# Fitting a minibinder to SwrAA

The binder covers a patch of the Bacillus swarming motility protein SwrAA where helices and loops present leucine and aromatic side chains among polar groups. All structures and outcomes here come from model predictions, and none from experiment.

Target sequence: MSKRASALRKERFEDLFHQFKAVDQESNLSNTKIFIGIQQFCLYIANYTSIKEISSIDEQTVEEFFSYLIKEQKRLGVNLTDIKRTILAIQDFTNISSMNYLFDFSLNNTSLWTNLQSSSRF

Starting binder, 78 residues: SAFSRDIRFASLSSEELVSAMREVFPGISESRARRIIRRLMRSRIARDFMEVAVEDSPDLTRDEVLSQVARIAYMLLQ

Folding the sequences together gives this model.
């Protein structure tokens, strides 16, 4: 039973990652850090969403993924530099321009720091 | 104006951050402010957050950077 669920999750992951590779005209996935980040995103989608196509990825999906990475950062061993790189890469692959607030990591972005206060365990 | 992107989190001393925190939160004791700043400096993840945030704030003066870093450290690490 768990093997069948695992096989379906693996298939969804591989299908999504293939779609990212298919649209990667600038060879961004040749960068190891971007490659790992996009794999993390595809795994997140396969585990926690019903999304099957890259075209169905919306701002809310990316917001939830960002929150997931922040919440799980200690367990996942990711830092903010890696998270920022990954979110910017996702924007490039999906053309979701309304995510500009996720790229505003400035000290004055009160919304970011308030969200981290409720989500992060330092 | 924003002089440049010369301000880096690593250039901010613990003493400057403690002083800034006490200015932002006048009621905080020196010992509590030092404890929070020590937690900031000992947390690899928190330091990474501050390094990125300072780099992404090129329009802030050094005093503004100190104040905002102190405020965020209080929010996240108190």
């Amino acid at each position: 039973m768990s093997k069948r669920a695992s096989a379906l999750r693996k298939e969804r992951f591989e299908d999504l990652f293939h779609q990212f590779k298919a649209v990667d005209q600038e060879s961004n996935l040749s960068n190891t850090k971007i490659f790992i980040g996009i794999q993390q995103f595809c795994l997140y989608i396969a585990n926690y969403t019903s999304i099957k196509e890259i075209s169905s990825i919306d701002e809310q999906t990316v917001e939830e993924f960002f929150s997931y990475l922040i919440k799980e950062q200690k367990r996942l061993g990711v830092n903010l530099t890696d998270i920022k790189r990954t979110i910017l890469a996702i924007q490039d692959f999906t053309n979701i321009s309304s995510m500009n607030y996720l790229f505003d990591f400035s000290l004055n972005n009160t919304s970011l720091w308030t969200n981290l206060q409720s989500s992060s365990r330092f | 104006s924003a002089f440049s992107r010369d301000i880096r989190f690593a250039s901010l001393s613990s003493e400057e951050l403690v002083s800034a925190m006490r200015e932002v939160f006048p009621g905080i004791s020196e010992s509590r402010a030092r404890r929070i700043i020590r937690r900031l400096m000992r947390s690899r993840i928190a330091r990474d957050f501050m390094e990125v945030a300072v780099e992404d704030s090129p329009d802030l003066t050094r005093d503004e950077v100190l104040s905002q870093v102190a405020r965020i450290a209080y929010m996240l690490l108190q």

The binder's third helix initially runs along target Gln73, Leu80, Phe105, Trp113 and Phe122. Its fourth helix meets Leu107, Trp113, Gln117 and Phe122, and the loop between them also reaches Leu107. Each step edits the incumbent, the best design so far. Edited positions always belong to the binder.

## Step 1: L76V

Problem: What does L76V, in the fourth helix, do?

Solution: The variant ranks lower. Leu76 rests against target Leu116, Gln117 and Phe122, whereas the valine version cannot be placed reliably. Valine may be too short to span that surface.

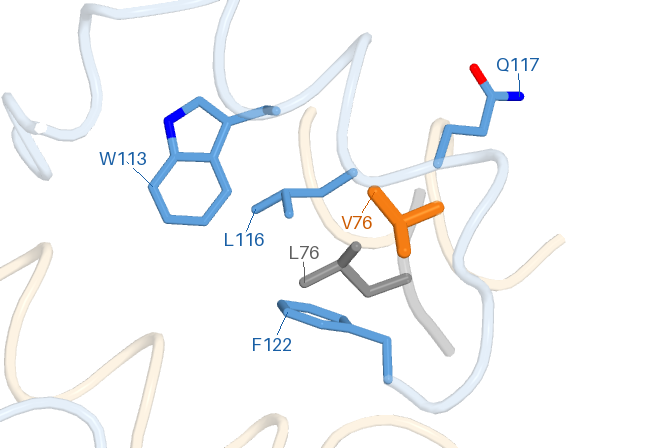
L76V with target Trp113, Leu116, Gln117 and Phe122, with the old side chain gray, the new one orange and target residues blue. Each close-up shows one of several predicted models, with close polar atoms joined by dashes; only those that persist from model to model count as bonds in the text.

## Step 2: D48N and A53G

Problem: How do D48N and A53G, both in the third helix, fare together?

Solution: They are computed to be favorable, and this design becomes the incumbent. Neutral Asn48 keeps the aspartate's contact with target Asn79 and its hydrogen bond to the Leu80 backbone, though it no longer leans on Leu80. Ala53 presses against target Leu107 and Trp113, while Gly53 only grazes them.

Binder Asp56 gains a hydrogen bond to the target's Phe105 backbone, and binder Met75 reaches target Thr114, while binder Met50 eases off Trp113. The helix may be settling differently, but neither edit can be credited alone.

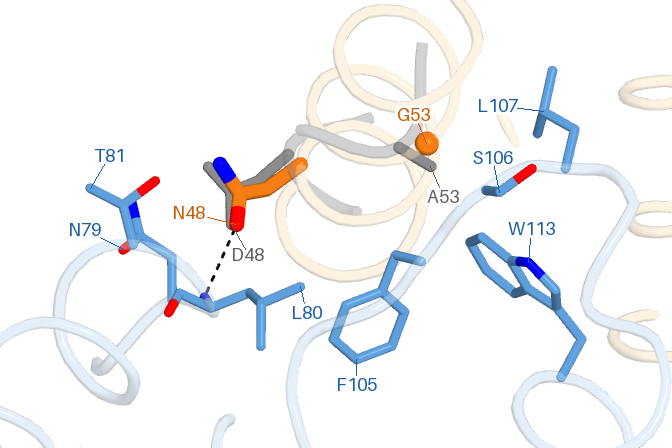
D48N and A53G with target Asn79, Leu80, Leu107 and Trp113.

## Step 3: L76Q

Problem: What follows from L76Q, in the fourth helix?

Solution: The modelled interaction gets weaker. Gln76 retains target Gln117 and Phe122 and trades leucine's packing against Trp113 for a hydrogen bond to its backbone. Binder Ile45, Phe49 and Met75 also lose contacts. Together with valine, this suggests that the site prefers both leucine's reach and its nonpolar character.

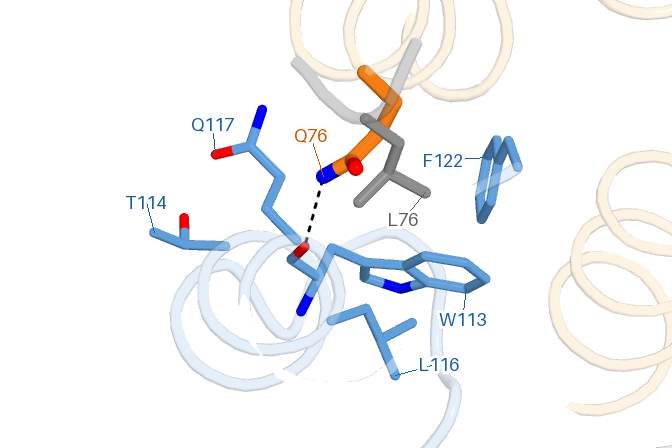
L76Q beside target Trp113, Gln117 and Phe122.

## Step 4: A46V

Problem: How does A46V, in the third helix, compare?

Solution: It gives a poorer predicted binder. Both side chains touch target Phe122, but binder Phe49 loses target Phe105. The branched valine may nudge the helix without finding any new partner.

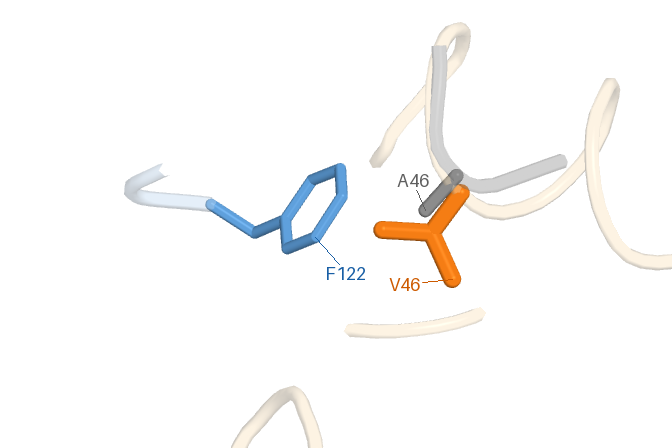
A46V next to target Phe122.

## Step 5: S43W

Problem: What happens with S43W, in the loop before the third helix?

Solution: The design ranks far lower. Ser43 only brushes target Phe122, and tryptophan leaves the binding arrangement uncertain. The contacts offer no explanation, though the large ring might disturb the loop.

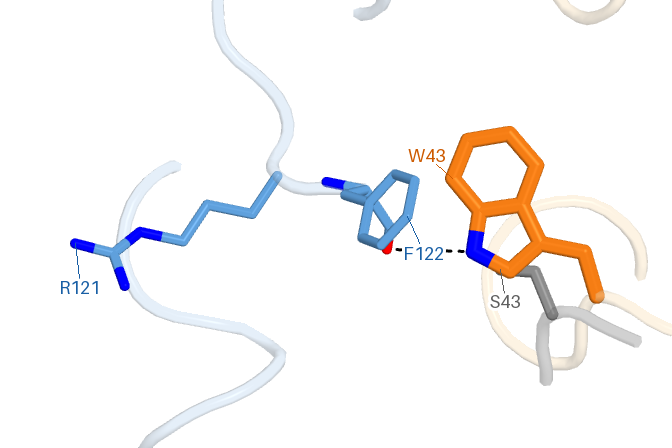
S43W near target Arg121 and Phe122.

## Step 6: I45Q and V54S

Problem: What is the effect of I45Q with V54S, both in the third helix?

Solution: The pair is computed to be strongly unfavorable. In the incumbent, Ile45 lies against target Gln73, Lys74 and Phe122, and Val54 skims Leu107. With both made polar, no dependable complex emerges, and either edit could be responsible.

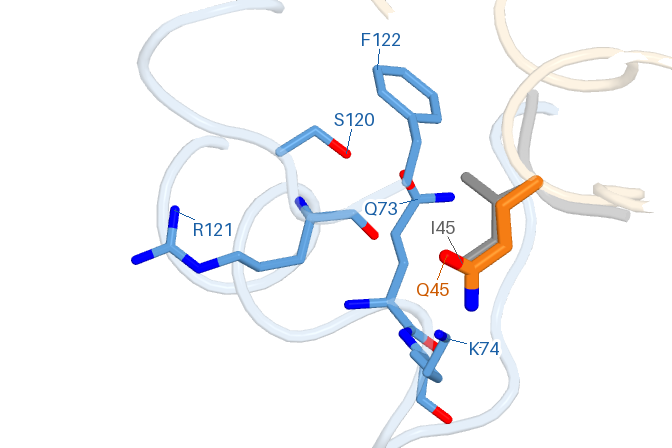
I45Q, with the variant laid onto the earlier design's pose, near target Gln73, Lys74 and Phe122.

## Step 7: S57P

Problem: How does S57P, in the loop after the third helix, fare?

Solution: The modelled interaction gets much weaker. Ser57 nestles against target Leu107 and hydrogen-bonds to its backbone, while the proline variant has no trustworthy placement. Proline cannot donate a hydrogen bond and restricts the loop, and either property could matter.

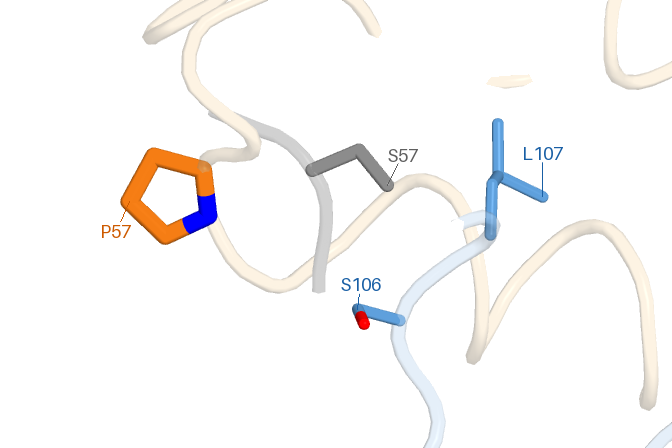
S57P beside target Ser106 and Leu107.

## Step 8: N48H

Problem: What does N48H change in the third helix?

Solution: This edit is computed to be unfavorable. His48 keeps target Asn79 and the hydrogen bond to the Leu80 backbone, and adds packing against Leu80, but binder Phe49 loses target Phe105. The ring may shift its neighbor, so an added local contact need not help overall.

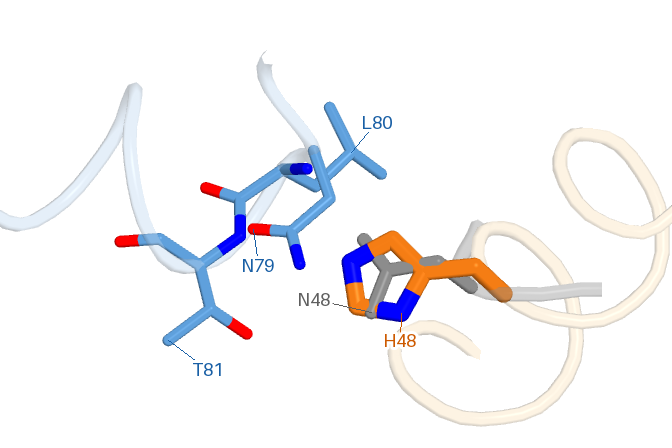
N48H with target Asn79, Leu80 and Thr81.

## Step 9: S57E

Problem: What comes of S57E, in the loop after the third helix?

Solution: The result is a far poorer predicted binder, with no reliable fit to replace serine's grip on target Leu107. Glutamate is long and, when charged, its side chain cannot donate a hydrogen bond. Like the proline result, this points to a need for a small donor.

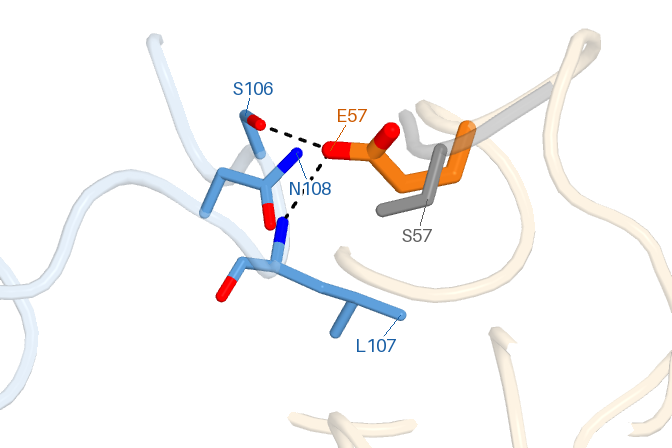
S57E near target Ser106, Leu107 and Asn108.

## Step 10: G53H

Problem: How does G53H, in the third helix, compare?

Solution: It ranks far lower. Gly53 sits lightly against target Phe105, Ser106, Leu107 and Trp113, and with histidine the model cannot settle on a complex. Since alanine and glycine both fit, the gap probably admits only small residues.

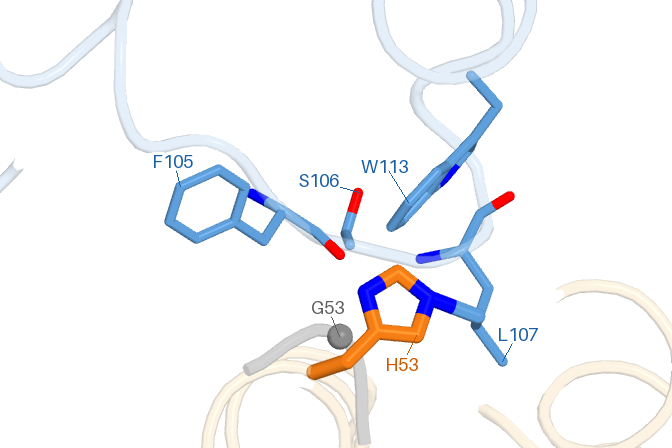
G53H facing target Phe105, Ser106, Leu107 and Trp113.

## Step 11: M50I and Q68Y

Problem: What do M50I in the third helix and Q68Y in the fourth do together?

Solution: The ranking is about level, so the incumbent stays. Position 50 remains marginal, with isoleucine grazing target Leu107 as well as Trp113. Tyr68 lies against target Leu107 and Asn108 but gives up glutamine's hydrogen bonds to them, and binder Ile45, Phe49 and Val52 shed contacts. New packing may offset these losses, though the edits cannot be separated.

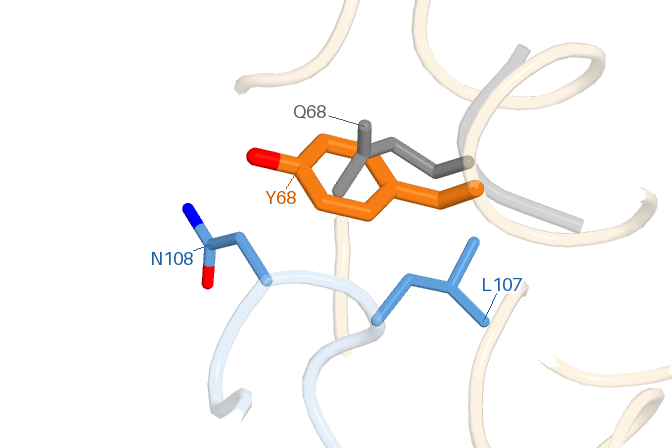
Q68Y with target Leu107 and Asn108.

## Step 12: I45K

Problem: What is the effect of I45K, in the third helix?

Solution: The modelled interaction gets much stronger, making this the incumbent. Lys45 leaves isoleucine's target partners Gln73 and Lys74, keeps Phe122, and hydrogen-bonds to the Arg121 backbone. Lysine seems suited here because its long hydrocarbon stem can lie along the ring while its amine reaches the backbone.

Binder Val52 also gains target Thr81. The improvement comes despite lost contacts at binder Phe49 and Leu76, and despite binder Asp56 approaching the like-charged target Asp104.

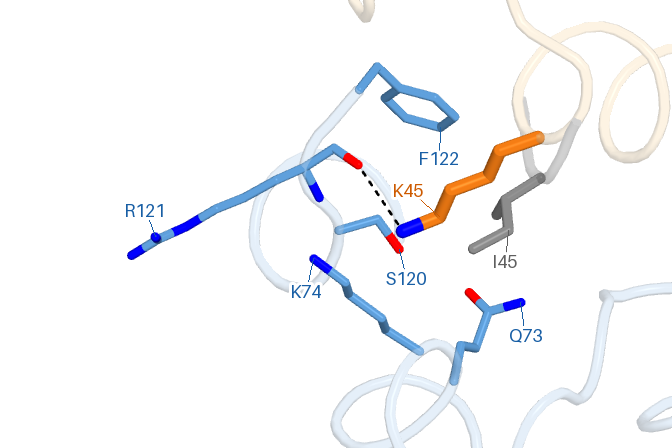
I45K among target Gln73, Lys74, Arg121 and Phe122.

## Step 13: Q68E

Problem: How does Q68E, in the fourth helix, fare?

Solution: Predicted binding is essentially unchanged, and the incumbent keeps its glutamine. Glu68 still touches target Leu107 but loses the hydrogen bonds to its backbone and to Asn108. As the tyrosine variant also suggests, those bonds appear dispensable.

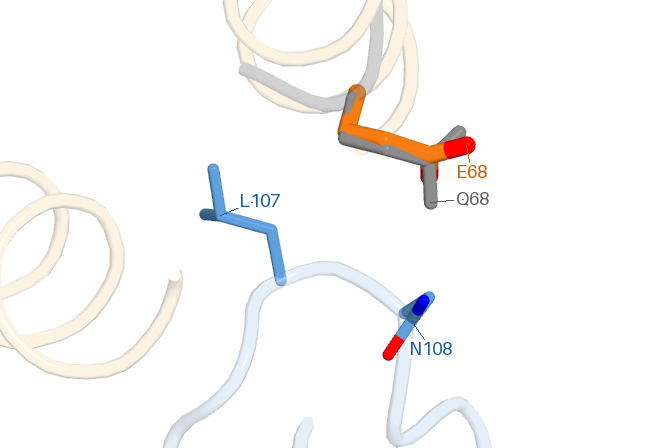
Q68E beside target Leu107 and Asn108.

## Step 14: F49Y

Problem: What follows from F49Y, in the third helix?

Solution: It yields a better predicted binder and a new incumbent. Tyr49 preserves the ring's contacts with target Leu80, Trp113, Leu116 and Phe122. It now hydrogen-bonds to Gln73, which phenylalanine merely touches, and to Ser120. The added hydroxyl apparently suits a nonpolar pocket with a polar rim.

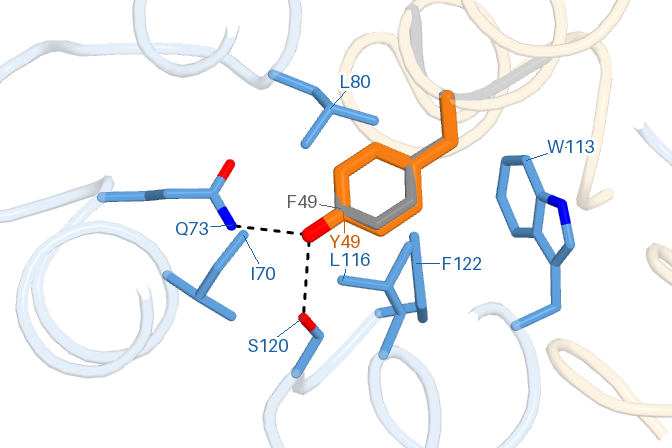
F49Y among target Gln73, Leu80, Trp113, Leu116, Ser120 and Phe122.

## Step 15: K45V and Y49M

Problem: How do K45V and Y49M, both in the third helix, compare?

Solution: Together they are computed to be strongly unfavorable. Val45 touches target Phe122 but cannot make lysine's hydrogen bond to the Arg121 backbone. Met49 retains only target Trp113 and Phe122, losing Leu80, Leu116 and the hydrogen bonds to Gln73 and Ser120. Both losses plausibly contribute, in unknown shares.

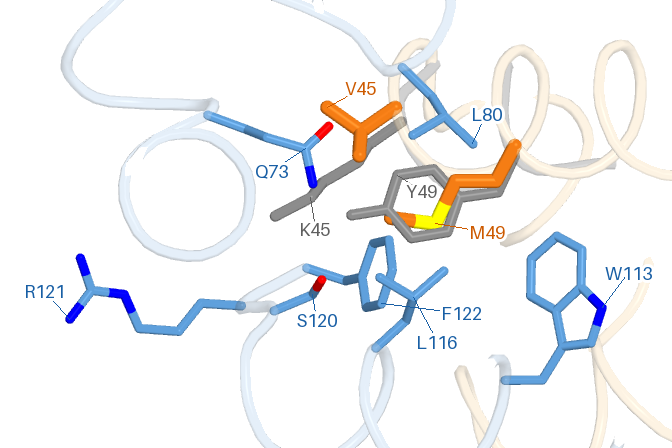
Y49M and K45V with target Gln73, Leu80, Trp113, Ser120, Arg121 and Phe122.

## Step 16: S43P and V54T

Problem: What happens with S43P, in the loop before the third helix, and V54T within that helix?

Solution: The variant ranks far lower. Ser43 and Val54 make only glancing contact with target Phe122 and Leu107, respectively, yet the edited binder has no credible position on the target. Contacts do not explain this, and either edit might alter the binder's own shape.

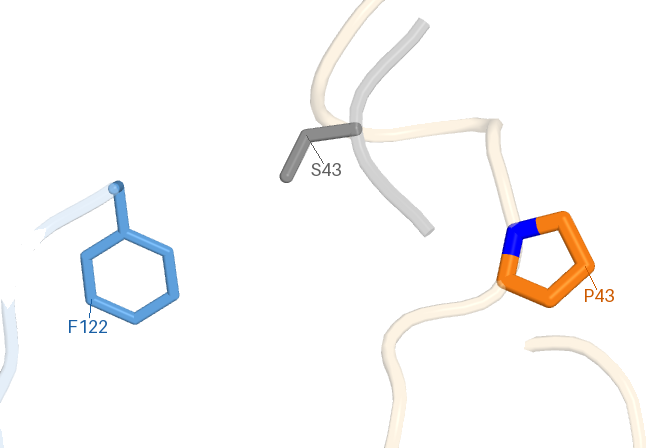
S43P, with the variant laid onto the earlier design's pose, near target Phe122.

## The resulting design

The best design comes from step 14 and carries I45K, D48N, F49Y and A53G. It ranks far higher than the start, and its interface is predicted with confidence.

Final binder: SAFSRDIRFASLSSEELVSAMREVFPGISESRARRIIRRLMRSRKARNYMEVGVEDSPDLTRDEVLSQVARIAYMLLQ

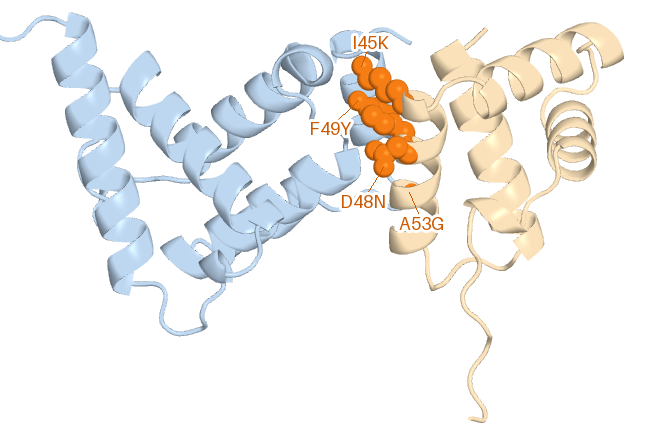
The whole final complex, with the target pale blue, the binder pale orange and side chains that differ from the start as orange spheres.

## What this target wants

The predictions favor nonpolar packing edged with well-placed hydrogen bonds. At binder position 49, they favor tyrosine, which fills the pocket of target Leu80, Trp113, Leu116 and Phe122 while bonding to Gln73 and Ser120. Around target Phe122, they favor a long donor, lysine, at binder position 45, a small alanine at 46 and leucine at 76.

Target Leu107 is the other hub, surrounded by binder Leu60, Val65, Val69 and Ile72, with the small donor Ser57 bonding to its backbone. Binder Asn48 and Gly53 are favored as a pair. In the final model, Asn48 bonds to target Leu80 and Thr81, and binder Asp56 forms a salt bridge with target Lys84. Binder position 68 appears tolerant.

The predictions argue against extra bulk at binder positions 46, 48 and 53, a shorter or polar residue at 76, and proline or glutamate at 57. They also advise caution with Ser43 and Val54: both make little contact, yet every variant altering either ranks far lower, although Val54 is never edited alone.